# Side-chain requirements of a minibinder against the ATP synthase epsilon chain

The target is the epsilon chain of ATP synthase from the Microgenomates group. The site lies mainly on β-strands, where hydrophobic side chains form a patch bordered by charged residues and loops. The binder is a 71-residue miniprotein that meets this surface with two helices.

Target sequence: MAKNNTFLLEIISPQGAIFQGEVDSVSIPTFQGIITVLPHHIPLFTKLIEGEVHIKDDGHETTVVISGGFLEVKRDSTHILSDYAIRAESIEMAKSEEKKREAEEKLKQKLSNEDFTIADKDLKLSILELKVAQKMRRKQRM

Starting binder sequence: SEEEEEEEEREEILRRMEWVENFMREKMKEMLEELEEAEDEEEKEQILELMSDLKDFGESNLRQLQERLEQ

A model of the two together, with the target as the first chain:
Amino acid sequence: MAKNNTFLLEIISPQGAIFQGEVDSVSIPTFQGIITVLPHHIPLFTKLIEGEVHIKDDGHETTVVISGGFLEVKRDSTHILSDYAIRAESIEMAKSEEKKREAEEKLKQKLSNEDFTIADKDLKLSILELKVAQKMRRKQRM
Amino acid sequence: SEEEEEEEEREEILRRMEWVENFMREKMKEMLEELEEAEDEEEKEQILELMSDLKDFGESNLRQLQERLEQ
């Protein structure tokens, strides 16, 4: 009932603070594998890879997509710093469909293959965002 | 007003840049101390690699913030 065993989690990027709050646990994609941070975890500073951060608080799960970055675990707080991070709830199907619509318009304009080199990075991230959104909808139906 | 909102956004970006700079300085200092105390070559190499990665990350992060500041 009471939440006696939590820690402060902050997820920060140049776009702003993506998450700030006390949580029960967080699962994070590090360079050496996925780890789960619980309250009173030993200090840790390590590099992160692109992936999903899963946050649990009082039975609720929040998912944040990151492009990599750094993890700092302290006794009572944890910081995730990334160049790009976005909450799964903020990834709306309309935003993903706008990206698809924009890509379709560029294809209709018959842009050269050179133009696609720049878009490749954005496409990989968009695919990850769609997978996360679809995963969220399947869990909610259950 | 729009002018007040733009000024508040710029101030927030500047505060965030300062936070990143202080964070980087603090972590680099801590890792330098760990490097001086390390006796194992593998440990030293891991610390140096992490410091290099952190430096590149910090520069990228600050560059993105600077770009937001310049609009």

All structures and effects on binding described here are computed, not measured.

In the starting model, helix 1 of the binder presents W19, F23, K27 and M31 to a surface comprising target I12, F45, E72 and L81. Helix 2 runs from target F45, K47 and F70, past L81 and D83, to the loop at P14. Each candidate is made from the best design so far and compared with it. Substitutions always refer to the binder.

## Helix 2 and the hydrophobic patch

With L54H, predicted affinity falls sharply, and the substitution is discarded. Binder L54, on helix 2, rests against target F45 and F70, whereas the histidine variant cannot be placed reliably on the target. A polar imidazole is probably a poor substitute for leucine beside these aromatic rings.

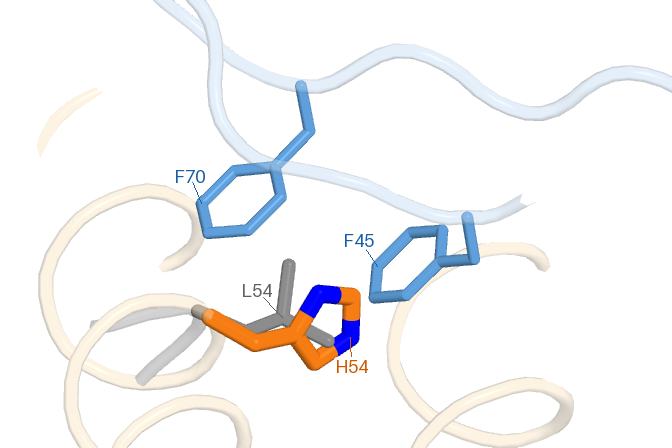
L54H beside target F45 and F70, with the old side chain in gray, the new one in orange and target residues in blue. These views use one predicted model apiece and draw its polar contacts as dashes; the text goes by what most predictions agree on, which may be fewer bonds.

The candidate combining F57Y and N61F, both on helix 2, outperforms the starting design in silico by a wide margin and becomes the best design so far. Binder N61 touches only target P14, while F61 spreads across target I12, S13, P14 and L81. Binder Y57 gives up the contact with target L81 but forms hydrogen bonds to the backbone of target G68 and D83. Elsewhere, binder R16 reaches target I12, binder R68 bonds to the backbone of target Q15, and binder S60 loses its bond to target D83. Burial of nonpolar surface by F61 is a plausible source of the gain, although this comparison does not separate the substitutions.

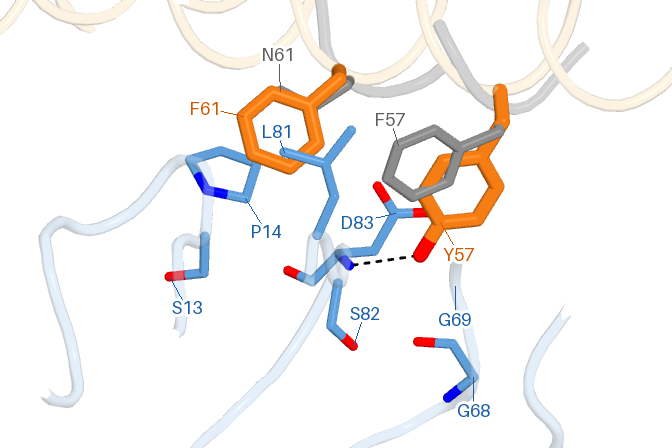
F57Y and N61F among target S13, P14, G68, G69, L81, S82 and D83.

Together, V20E, F61Y and L65I score far below the best design so far and are dropped. Before the change, V20 on helix 1 has no stable target contact, binder F61 covers the hydrophobic patch, and binder L65 lies against target P14. The variant yields no dependable model of the complex. A charge or hydroxyl in nonpolar surroundings could be responsible, but no single substitution can be blamed.

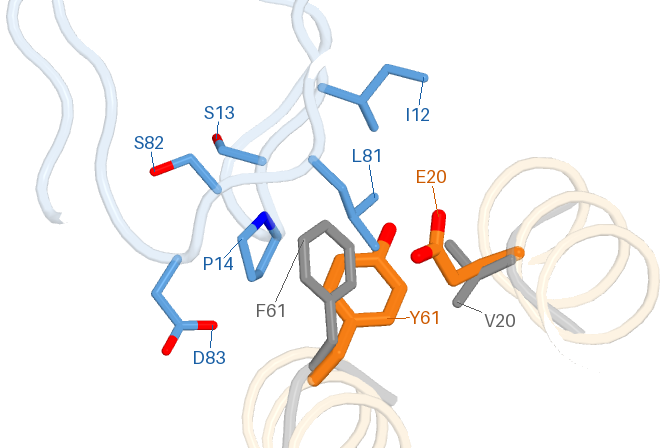
F61Y and V20E, laid onto the earlier design's pose, with target I12, S13, P14, L81, S82 and D83.

## Helix 1 and the strand surface

Predicted affinity rises with K27N, which is carried forward. Binder K27 lies along target F45 and E72 and forms a salt bridge with the latter. Asparagine keeps the F45 contact and offers E72 a hydrogen bond instead. A short, neutral amide may suit this boundary between aromatic and acidic residues better than a long, flexible lysine.

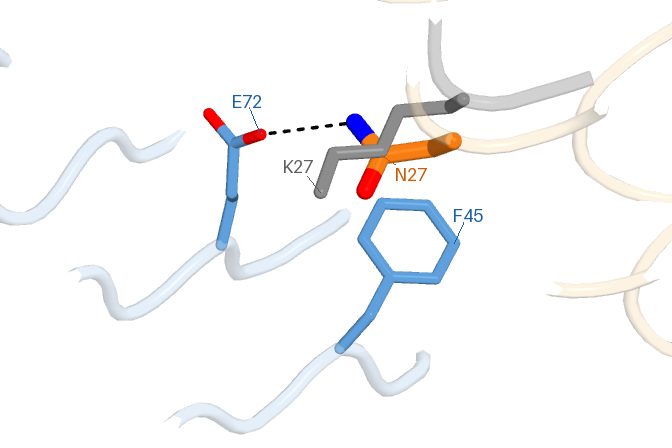
K27N next to target F45 and E72.

The combination of W19K, N27L and D53S underperforms in silico and is not retained. Binder W19 contacts target I12 and H79, whereas lysine leaves both for a salt bridge with target E10. Binder L27 still touches target F45 and E72 but cannot form the side-chain hydrogen bond. On helix 2, S53 replaces a salt bridge to target K47 with a hydrogen bond. Binder F23 and L54 also lose contact with target F45, and binder E30 approaches the like charge of target E72. The new ion pair apparently cannot offset these changes.

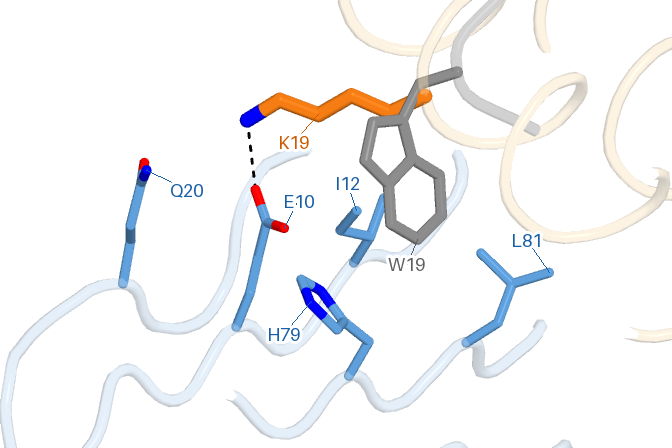
W19K with target E10, I12, Q20, H79 and L81.

For F23L, D53N and Q64S, predicted affinity is lower, so the best design so far stands. Binder L23 keeps the phenylalanine's partners, target F45, E72 and L81. The clearer losses are polar and lie on helix 2: N53 only grazes target K47 and F70, without the salt bridge, and S64 remains at target P14 but loses the hydrogen bond to target D83. These losses may explain the decline, as may the smaller side chain at position 23.

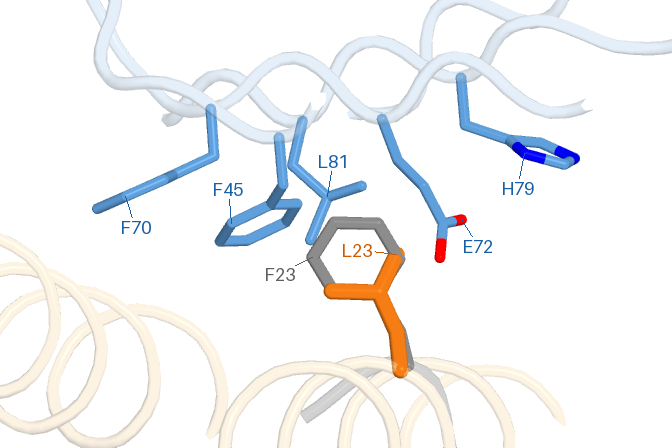
F23L facing target F45, F70, E72, H79 and L81.

W19F alone leaves predicted affinity essentially unchanged, and tryptophan stays. Either ring contacts target I12 and H79, which suggests that the extra bulk and NH group of the indole add little here.

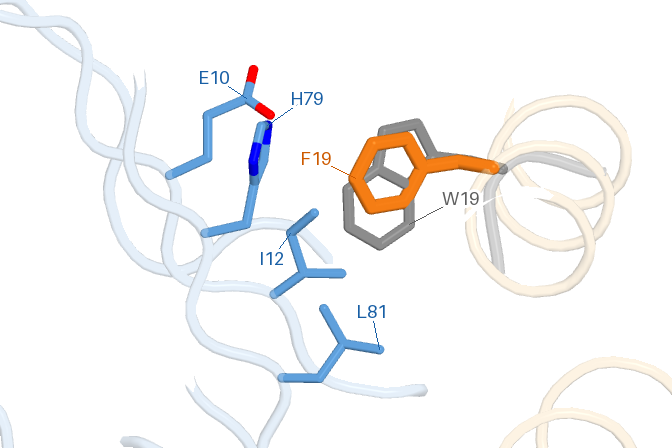
W19F near target E10, I12, H79 and L81.

Pairing F23Y with R68N gives a candidate that scores far below the best design so far and is set aside. Binder Y23 still meets target F45, E72 and L81. Near the end of helix 2, N68 keeps a hydrogen bond to the backbone of target P14 but lacks arginine's contact with target Q15. Such modest differences do not account for the size of the drop. Burying the tyrosine hydroxyl without a partner is one possible cost.

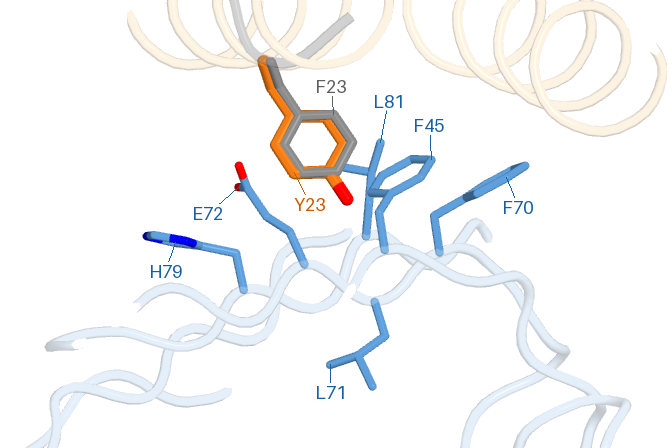
F23Y among target F45, F70, L71, E72, H79 and L81.

## The surface around target F70

L54V greatly underperforms in silico, and leucine is retained. Valine still touches target F45 and F70, although contacts disappear between binder D53 and target K47 and between binder F61 and target S82. Being shorter and β-branched, valine may fill the space less well and support the helix less effectively. Taken with L54H, this suggests that both shape and hydrophobicity matter at position 54.

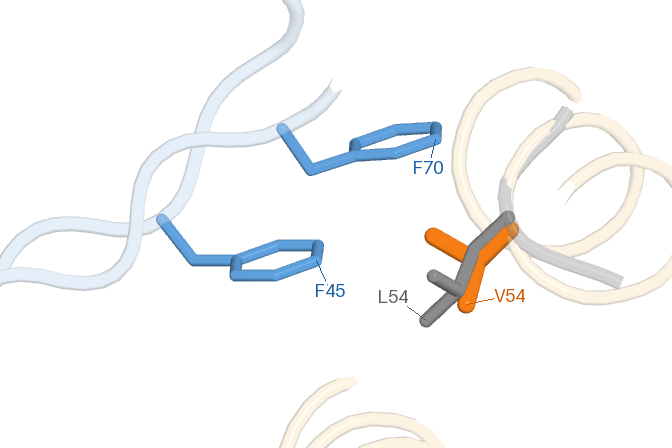
L54V against target F45 and F70.

When W19F, Q46E and Y57F are made together, predicted affinity is higher, and all three enter the best design so far. Binder F19 preserves the contacts with target I12 and H79, while position 46 on helix 2 has no persistent target contact before or after. Restoring binder F57 gives up the hydrogen bond to the backbone of target D83 and recovers contact with target L81. Since W19F alone is neutral, nonpolar packing at position 57 is a reasonable explanation, though an indirect effect of E46 remains possible. The result also points to N61F as the likelier source of the earlier gain.

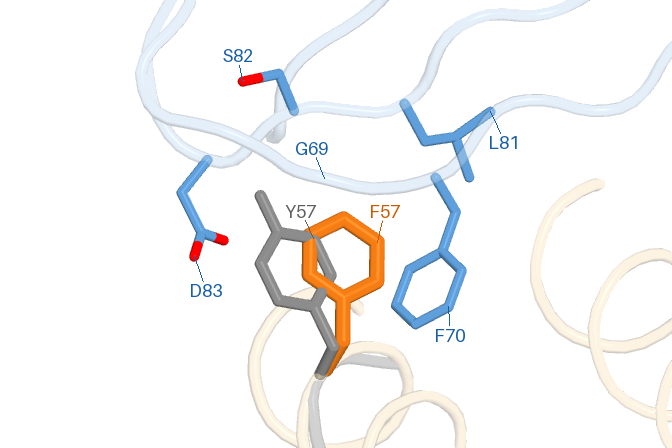
Y57F, with the old binder laid onto the new pose, beside target G69, F70, L81, S82 and D83.

Predicted affinity falls steeply with V20Y, E26A and L50Y, none of which is kept. Binder Y20 makes fuller contact with target L81 than valine does. Also on helix 1, A26 removes a charge close to the similarly charged target E72, but sacrifices a salt bridge with target K74. On helix 2, L50 lies against target F45 and F70, whereas Y50 meets target T46 instead, and binder D53 loses its packing against target K47. Tyrosine may be too bulky for the space that L50 occupies, though its effect is not isolated.

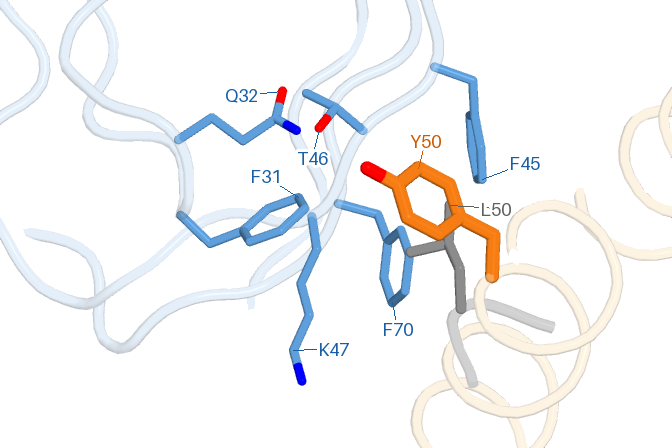
L50Y with target F31, Q32, F45, T46, K47 and F70.

The candidate carrying F57M and Q64R scores below the best design so far and is discarded. Binder M57 retains target G69, F70 and L81 but no longer reaches S82 and D83. Binder R64 stays against target P14 and adds a salt bridge to target D83. The broad face of a phenyl ring may be worth more here than the added charge pair.

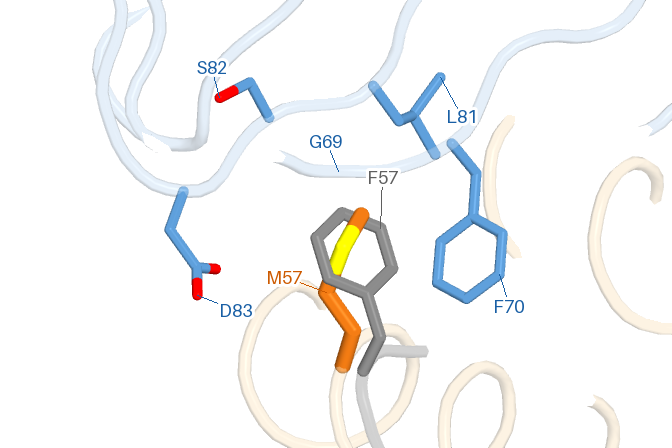
F57M over target G69, F70, L81, S82 and D83.

## The target's P14 loop and F45 edge

With L65H, predicted affinity is lower, so leucine remains. Both side chains touch target P14, while binder F61 gains contact with target S82 and binder R16 loses target I12. These shifts offer no clear explanation, but the nonpolar proline ring may favor an aliphatic neighbor over a polar one.

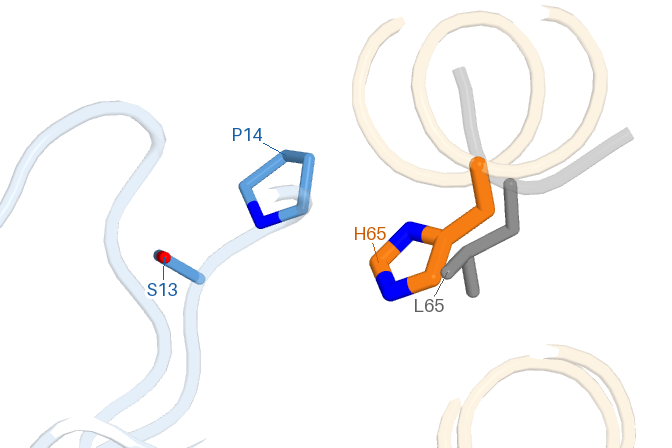
L65H beside target S13 and P14.

M31L scores about level with the best design so far and is not adopted. At this helix 1 position, methionine and leucine both meet target F45, so either hydrophobic side chain seems adequate. Binder Q64 gains a hydrogen bond to target Q15 and binder L50 loses target F45, with no evident net effect.

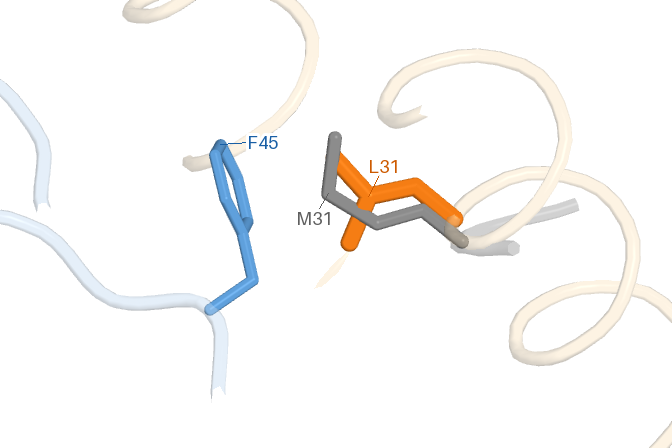
M31L next to target F45.

Combining F19S, F23Y and F61M makes predicted affinity fall markedly, and the candidate is dropped. The three binder phenylalanines together cover much of the site, including target I12, P14, F45, F70, H79 and L81. Without them, the binder's position on the target is uncertain. Loss of aromatic packing and added polarity are likely causes, but the individual contributions are unresolved.

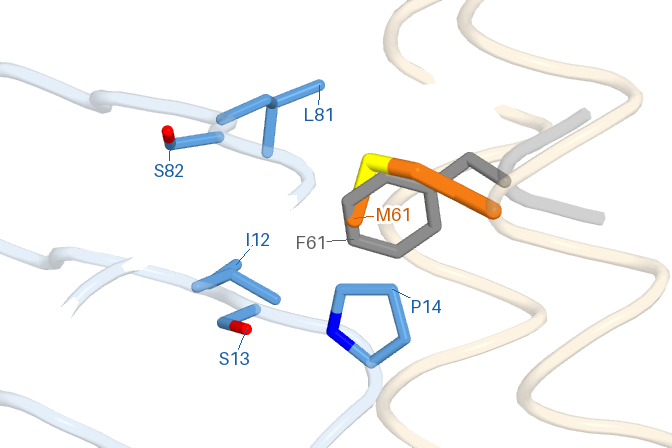
F61M with target I12, S13, P14, L81 and S82.

The set E26Y, F61H and R68N underperforms heavily in silico and is not carried forward. Binder Y26 touches target K74 but cannot keep the salt bridge. Binder H61 retains target S13, P14 and L81 while losing I12. Binder N68 bonds to the backbone of target P14 but, unlike arginine, not to that of Q15. Each substitution removes an interaction, so all three may contribute.

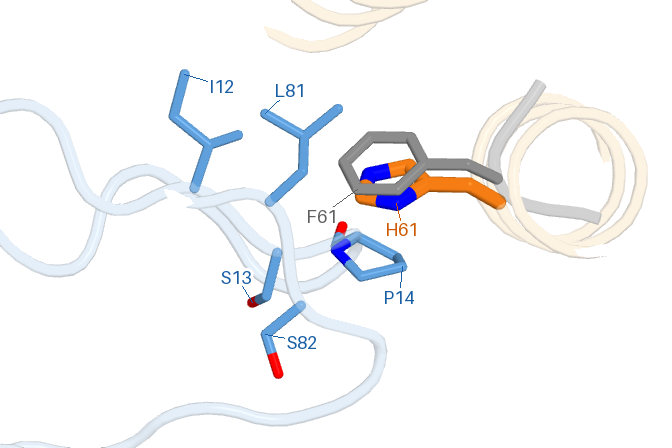
F61H among target I12, S13, P14, L81 and S82.

## The interface as a whole

The best design overall comes from the W19F, Q46E and Y57F candidate. It differs from the start by W19F, K27N, Q46E and N61F, position 57 having returned to phenylalanine. Its predicted affinity is far higher than that of the starting design, and its interface is modelled with confidence.

Final binder sequence: SEEEEEEEEREEILRRMEFVENFMRENMKEMLEELEEAEDEEEKEEILELMSDLKDFGESFLRQLQERLEQ

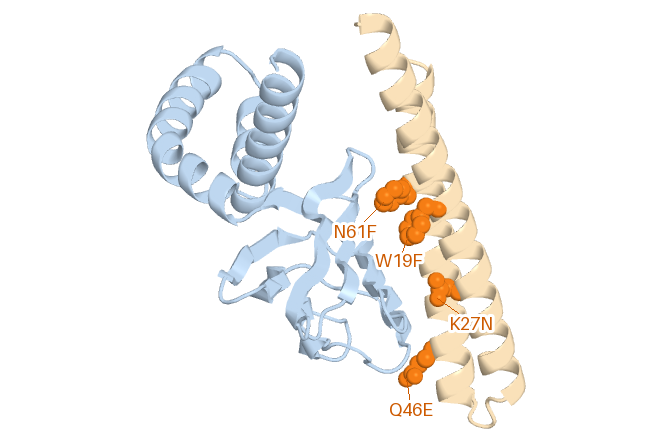
The whole final complex, with the target in pale blue, the binder in pale orange and side chains that differ from the start as orange spheres.

The predictions favor a binder with a nonpolar, largely aromatic center: F61 over target I12, P14 and L81, F57 across target G69, F70 and L81 to D83, and F23 against target F45, F70 and L81. The evidence for these rings comes from combined substitutions. Single substitutions support leucine at binder position 54, against target F45 and F70, and at position 65, against target P14. Binder L50 also appears useful. There is more latitude at binder position 19, which accepts phenylalanine or tryptophan, and at 31, which accepts methionine or leucine.

Around this center, the predictions favor asparagine over lysine at binder position 27, facing target E72. More tentatively, they support keeping binder D53 paired with target K47, binder E26 with target K74, and binder R68 with the backbone of target P14 and Q15. They argue against histidine or valine at position 54, histidine at 65, and combinations that make the central rings smaller or more polar. Neither candidate that gains a salt bridge while giving up an aromatic contact improves predicted affinity.